Side-chain requirements of a minibinder against a fungal nucleoside 2-deoxyribosyltransferase domain

A glycine sits among the leucines of one target helix, and its lack of a side chain leaves room for a binder's aromatic rings to approach the backbone. The target is a nucleoside 2-deoxyribosyltransferase domain-containing protein from Helotiales, and the starting design was an 84-residue minibinder that met it with its first and third helices. All structures and binding outcomes here were computed, not measured.

Target sequence: MPALIIKAPTPLPPSLSSPTIFLSGTISPPPAPTWQSTLSTSLSHLAVTILNPLRPDWDASWRENRSDARFVTQVNWELDGLERADVVVVYFGAEAKAPVTLLELGLVVGRGKRVVVCCEDGFWKRGNVELLCEKMGVAYVGSLEELRRVVVGMLRELGVSVDG

Starting binder sequence: MFSFSSSSSDSEYIKEYIKVILEHFMKKNKDLSKEDKKEAKKILDQLDDDDDDDEDDIVIFFYAFVFFARNVNKREKRRRRRRS

Here is the predicted structure of the unmutated complex.
């Protein structure tokens, strides 16, 4: 069965029947494919649900506060997805400062979620993230290939058939 | 036409998001102790009073939140085990 990919702002269904992965992290700079799309494609043959908060229609001119319903909808979508996910991927790209991604990492680690962190060489706070992950027992990898392997291992532990 | 714009910087956006995240965590943990609520209030008050937008301050808030949330979660797990 192929993976189900749900992208913001598509409402999440009332229940998720498959193990669910949330893709938290930074945006890959153009022209490269996004790490979200690369990872999703590599998992597309598995019976999982992938929650992808990256949306192509986001408008930088929108107000990013409580007075803008579009912002509120997006934040609530992300918080709902993070709470409902079985596995949370947190990805730090080298060229982003990623304060929102850092906050989401704190939330999901603090909630005791199953988390894997991928942090590219050159991320400005790489050392801080690595030491936190070590202290908290959070899986920490440096490449998308390693990230995929850890995610697949977690899915196997959740009962997903990863061999076919 | 949007001739009106927020005067907030990237710092104001991040502070607002920190507030949203902390409030969400507090809602999901209904059995917070008085000390947990007091600590959460300190984090919020420090955020509102900080006029310097130092990147190290963002990391300091990140660590404070992670350890706060972990400690709350550990106490909640112990309480659930004792009640079962």
């Amino acid at each position: 069965m192929p993976a189900l990919i749900i992208k913001a702002p598509t409402p999440l269904p009332p229940s998720l029947s498959s193990p669910t992965i949330f893709l938290s992290g930074t945006i890959s700079p153009p022209p490269a494919p996004t790490w979200q799309s690369t990872l999703s494609t590599s998992l597309s043959h598995l019976a999982v649900t992938i929650l992808n908060p990256l949306r192509p229609d986001w408008d930088a001119s929108w107000r990013e506060n409580r007075s803008d319903a579009r912002f509120v909808t997006q934040v609530n979508w992300e918080l709902d997805g993070l709470e409902r996910a079985d596995v949370v991927v947190v990805y730090f790209g080298a060229e982003a400062k990623a304060p929102v991604t850092l906050l989401e990492l704190g939330l999901v680690v603090g909630r005791g979620k199953r988390v894997v962190v991928c942090c590219e060489d050159g991320f400005w706070k790489r050392g801080n993230v690595e030491l936190l992950c070590e202290k908290m027992g959070v899986a920490y990898v440096g490449s998308l290939e390693e990230l995929r392997r850890v995610v697949v291992g977690m899915l196997r532990e959740l009962g997903v058939s990863v061999d076919g | 036409m949007f001739s009106f714009s927020s005067s907030s910087s990237d710092s104001e956006y991040i502070k607002e998001y920190i507030k949203v995240i902390l409030e969400h965590f507090m809602k999901k943990n209904k059995d917070l102790s008085k000390e947990d609520k007091k600590e959460a209030k300190k984090i919020l008050d420090q955020l509102d009073d900080d006029d310097d937008d130092d990147e190290d301050d963002i990391v300091i808030f990140f660590y404070a939140f992670v350890f706060f949330a972990r400690n709350v979660n550990k106490r909640e797990k112990r309480r659930r085990r004792r009640r079962s």

1. Y17E, V66I and R70W altered both contacting helices. Binder Tyr17 had touched target Val75 and Val100 and hydrogen-bonded to Glu78 and Glu104, while binder Val66 had met target Gly106 and Leu132, and binder Arg70 target Met136. Were these edits adopted, the target was predicted to be held more weakly. No reliable binding mode emerged, perhaps because a new carboxylate faced two target glutamates.

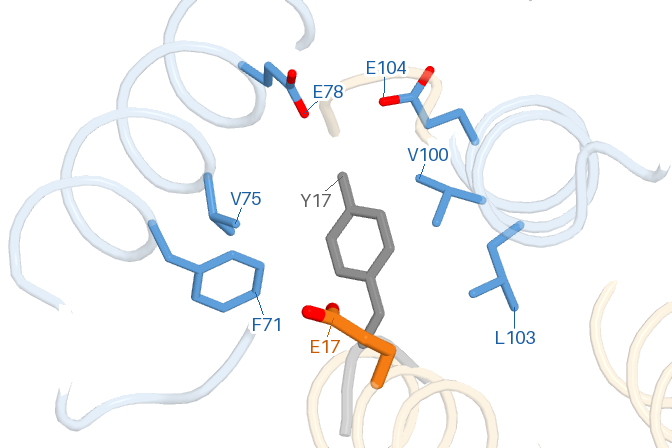
Y17E near target Glu78, Val100 and Glu104, with the old side chain gray, the new one orange and the target's residues blue. These views use one predicted model apiece and draw its polar contacts as dashes; a bond that most other predictions lack is treated as absent in the text.

2. E16Y, E55N and A69S replaced two glutamates, salt-bridged to target Arg66 and Lys97 respectively, and an alanine resting on target Gly110. With them, the binder likely ranked below the starting design. It could not be placed with confidence, possibly owing to the loss of two charge pairs.

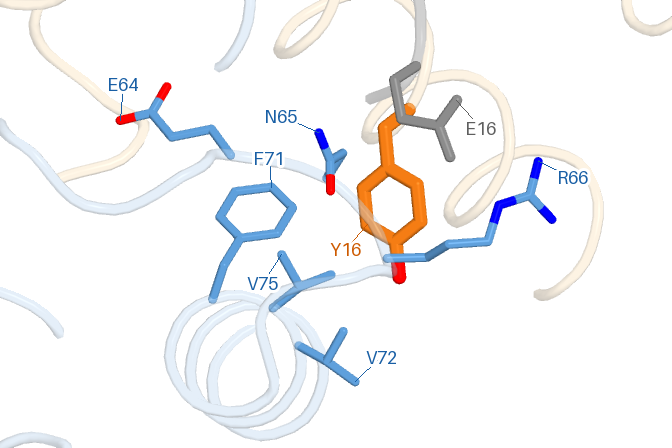
E16Y near target Asn65, Arg66 and Phe71.

3. F4M changed a loop residue with no consistent partner, and A69D the alanine against target Gly110. Swapping them in gave a weaker predicted binder. Its position was uncertain; burying a charge against the target helix was a plausible cause.

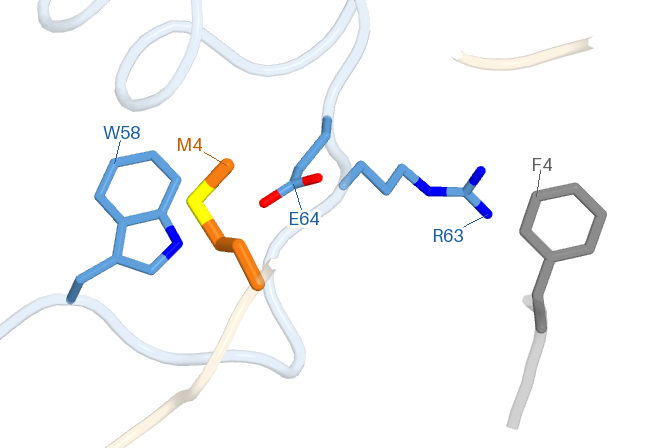
F4M, overlaid on the earlier pose, near target Trp58, Arg63 and Glu64.

4. E55K, A69W and R70K changed residues that had touched, in turn, target Lys97 and Trp124, Gly110, and Met136. In summary, the prediction was a setback. No dependable complex formed in the model. Binder Lys55 may have repelled target Lys97, or the tryptophan may have been too large.

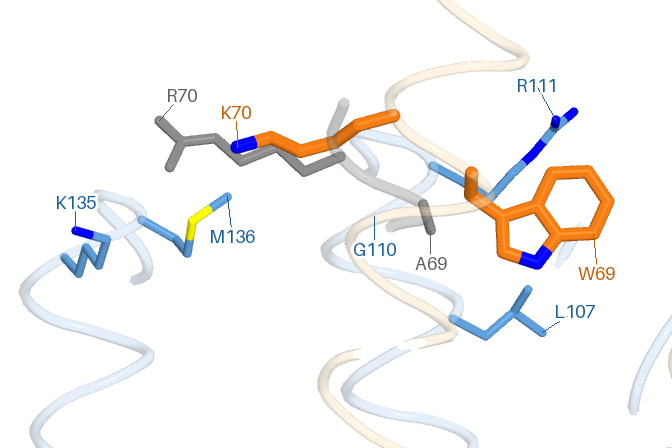
A69W and R70K near target Gly110, Arg111 and Met136.

5. E55L and A69L revisited the contacts with target Lys97 and Gly110, while F62Y altered a ring lying among target Leu102, Leu105, Gly106 and Leu132. Had they been adopted, a looser hold on the target was expected. The new contacts were unresolved, but a hydroxyl would plausibly suit that nonpolar hollow poorly.

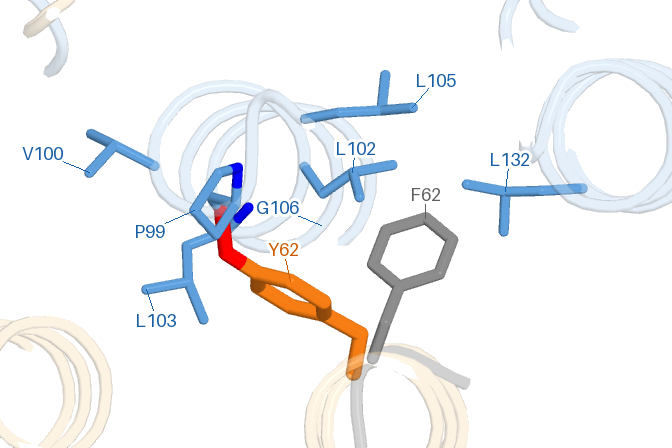
F62Y among target Leu102, Leu105, Gly106 and Leu132.

6. I21L reshaped a side chain against target Leu103 and Leu107, and E55R reversed the charge facing target Lys97. With this pair, the binder was predicted to rank below the starting design. It found no convincing placement, which could reflect either charge repulsion or altered packing.

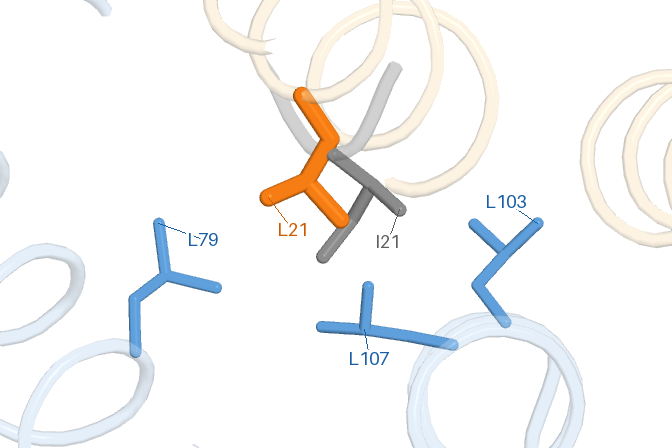
I21L, overlaid on the earlier pose, near target Leu79, Leu103 and Leu107.

7. I18L and I21V changed two isoleucines touching target Leu103, the second also reaching Leu107. Once they were swapped in, the binder ended up weaker in the prediction. Its orientation was uncertain, suggesting that side-chain shape mattered here as well as hydrophobicity.

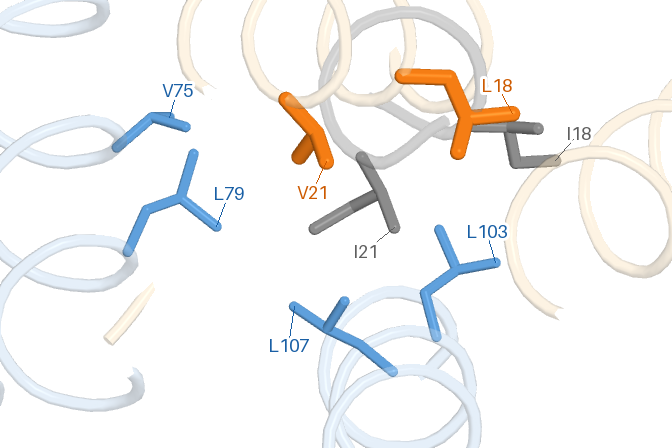
I21V and I18L near target Leu79, Leu103 and Leu107.

8. F25M replaced a ring lying against target Leu107 and Arg111, and N29D an amide hydrogen-bonded to that arginine. The computed result amounted to a setback, leaving the starting design in place. Lost aromatic packing may have contributed, although there was no trustworthy structure to show it.

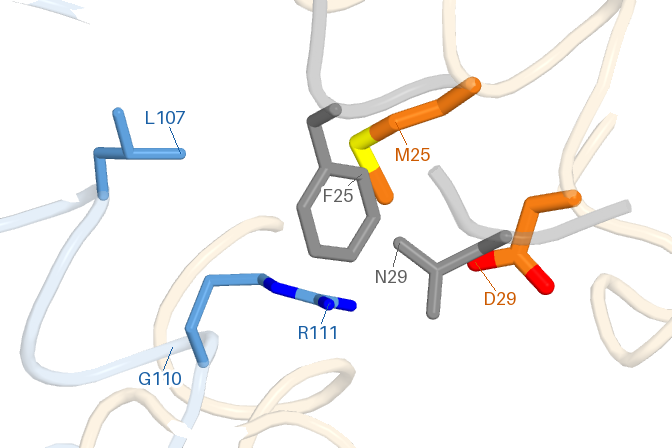
F25M and N29D, overlaid on the earlier pose, near target Leu107 and Arg111.

9. H24Y, F25Y and A69F changed residues that had touched, in turn, target Leu79, Leu107 and Arg111, and Gly110. With their adoption, the target was predicted to be held far more tightly, and this became the best design so far. Binder Tyr24 stayed on target Leu79, binder Tyr25 hydrogen-bonded to target Glu83, and binder Phe69 spread across target Leu107, Gly110 and Arg111. The first helix also gained contacts with target Asn65 and Arg66, although binder Asn29 lost its hydrogen bond. Broader packing and the new polar contacts probably helped, but no edit could be credited alone.

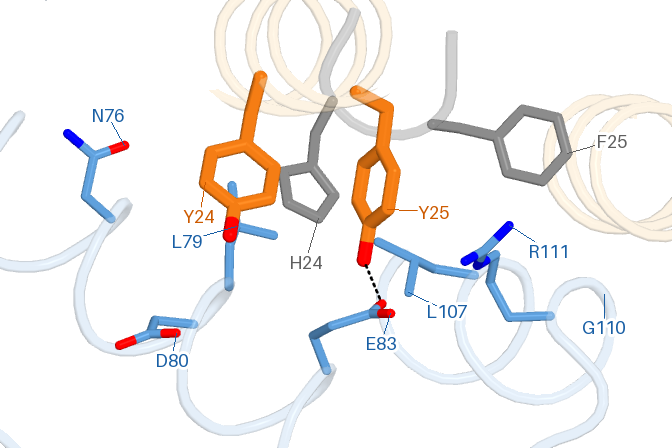
F25Y and H24Y near target Leu79, Glu83 and Leu107.

10. S3Q altered a loop serine that had grazed target Trp58 and Glu64, and E16H a glutamate that had touched target Asn65 and hydrogen-bonded to the Arg66 backbone. With these, the binder likely ranked alongside the best design so far, and neither was kept. Binder His16 preserved the backbone bond and lay against target Arg66 and Phe71. Binder Glu12 replaced Glu23 as that arginine's salt-bridge partner, so the exchanges may have balanced.

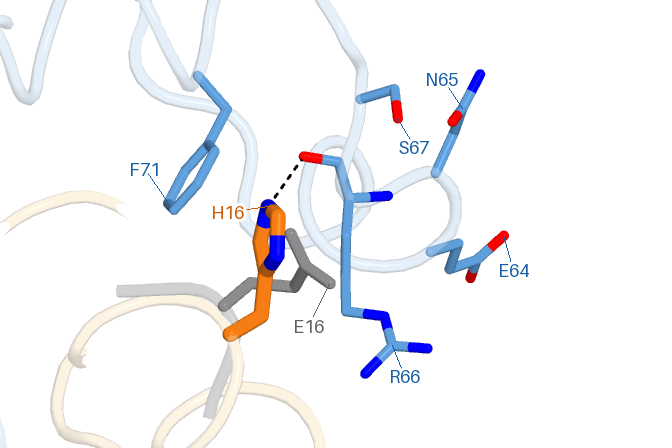
E16H near target Asn65, Arg66 and Phe71.

11. E16T changed the same glutamate, F69W the ring covering target Leu107, Gly110 and Arg111, and E76P a salt-bridge partner of target Arg111. Swapping them in left a far weaker predicted binder, which was discarded. No reliable arrangement remained. Proline may have disrupted the third helix, and tryptophan may again have been too bulky.

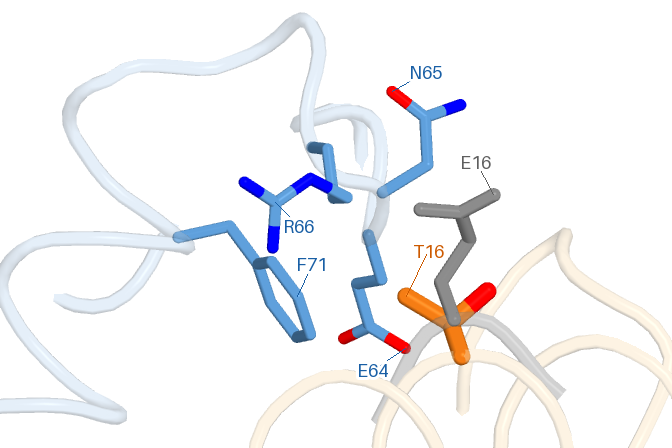
E16T near target Glu64, Asn65 and Arg66.

12. F61Y altered a ring that had only brushed target Leu103, and N73R a residue lying against target Arg111. In summary, the prediction was an improvement, and both edits joined the best design so far. Binder Tyr61 remained marginal, whereas binder Arg73 reached target Gly112 as well as Arg111. Binder Tyr17 gained target Phe71, and binder Arg70 left target Met136. Arginine's longer reach was a plausible explanation, though the edits were not tested separately.

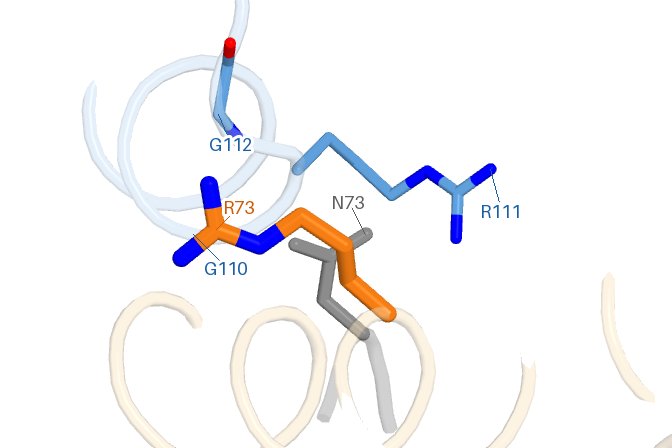
N73R near target Gly110, Arg111 and Gly112.

13. E55D shortened the glutamate paired with target Lys97, and V59I enlarged a valine against target Lys125 and Asn128. Were they adopted, the target was expected to be held about equally tightly, so they were set aside. Binder Asp55 exchanged the salt bridge for contact with target Trp124, and binder Ile59 kept the valine's partners. That particular bridge therefore seemed dispensable, at least while the position remained acidic.

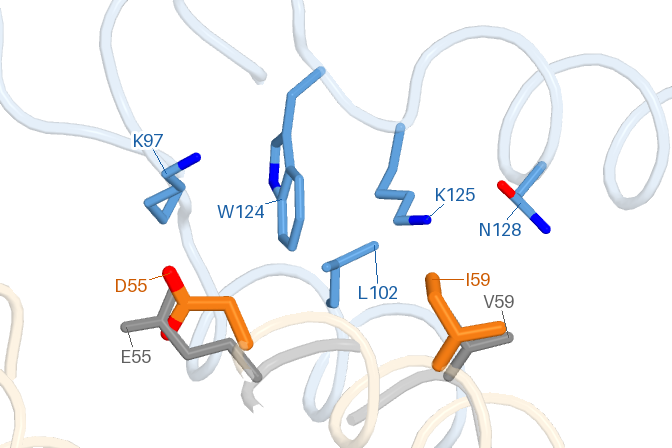
V59I and E55D near target Lys97, Trp124, Lys125 and Asn128.

14. S3Q lengthened a serine now without a stable partner, and I18A trimmed an isoleucine on target Leu103. With both, the binder was predicted to rank alongside the best design so far, which was retained. Binder Gln3 met target Ile27, Leu54, Arg55 and Trp58, hydrogen-bonding to the Arg55 backbone. Binder Ala18 scarcely reached target Leu103, and binder Tyr13 and Tyr17 lost some packing, so gains and losses may have cancelled.

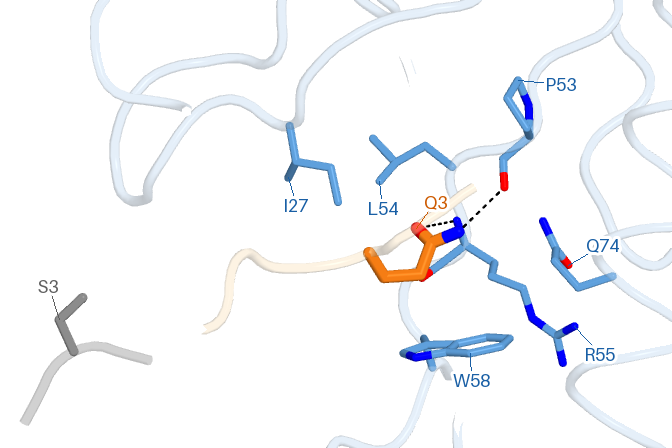
S3Q, with the old binder overlaid on the new pose, near target Ile27, Arg55 and Trp58.

15. M1Q and S3Q changed loop residues without lasting contacts, and I14T an isoleucine on target Pro99. Swapping them in left predicted binding much like that of the best design so far, and none was carried forward. Binder Gln1 grazed target Trp58, to which binder Gln3 made a backbone hydrogen bond. Binder Thr14 still met target Pro99, suggesting that a smaller branched residue sufficed.

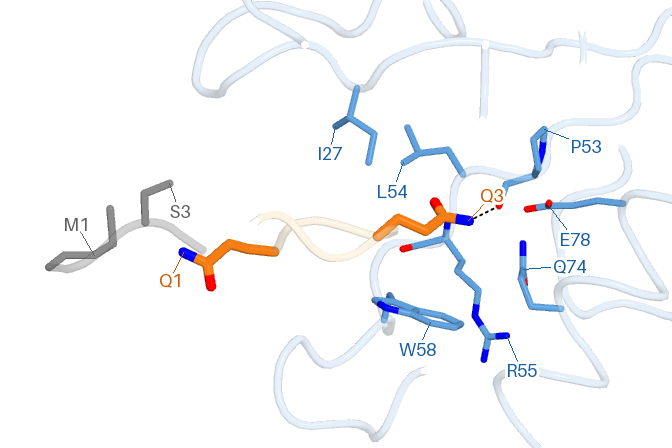
S3Q and M1Q, with the old binder overlaid on the new pose, near target Arg55 and Trp58.

16. S5P replaced an unengaged loop serine, and V59I the valine beside target Lys125 and Asn128. The computed result amounted to a neutral change, and the pair was not kept. Binder Pro5 reached target Pro99 and binder Ile59 retained the same neighbours, while binder Tyr17 lost target Phe71. The added loop contact apparently brought little net benefit.

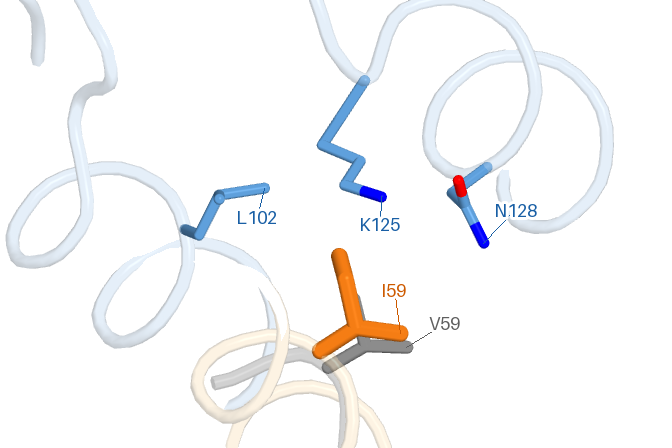
V59I near target Leu102, Lys125 and Asn128.

The best design overall came from trial 12 and carried H24Y, F25Y, F61Y, A69F and N73R. It was predicted to bind far better than the start, with a confidently modelled interface.

Final binder sequence: MFSFSSSSSDSEYIKEYIKVILEYYMKKNKDLSKEDKKEAKKILDQLDDDDDDDEDDIVIYFYAFVFFFRNVRKREKRRRRRRS

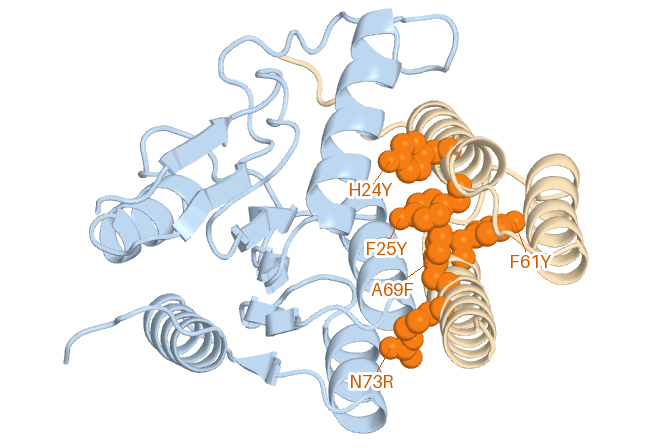
The final complex, with the target pale blue, the binder pale orange and side chains that differ from the start as orange spheres.

The predictions favored an aromatic and aliphatic core with polar partners at its edges. Binder Phe62, Phe65 and Val66 covered target Gly106, while binder Tyr17 combined nonpolar packing with a hydrogen bond to target Glu104. The largest gain came jointly from tyrosines at binder positions 24 and 25 and phenylalanine at 69, over target Gly110; in the final model, binder Tyr24 supplied the bond to target Glu83. A further gain came with binder Arg73, beside target Arg111, together with binder Tyr61. At the edges, the favored designs had an acidic residue at binder position 55 and glutamate or histidine at 16, facing target Arg66.

The predictions disfavored designs with serine, aspartate, leucine or tryptophan at binder position 69, a neutral or basic residue at 55, glutamate at 17, tyrosine at 62, proline at 76, or leucine or valine in place of Ile21, although each was tried only alongside other edits. Binder positions 14, 18 and 59 tolerated some change, and extra contacts from the amino-terminal loop brought no clear predicted gain.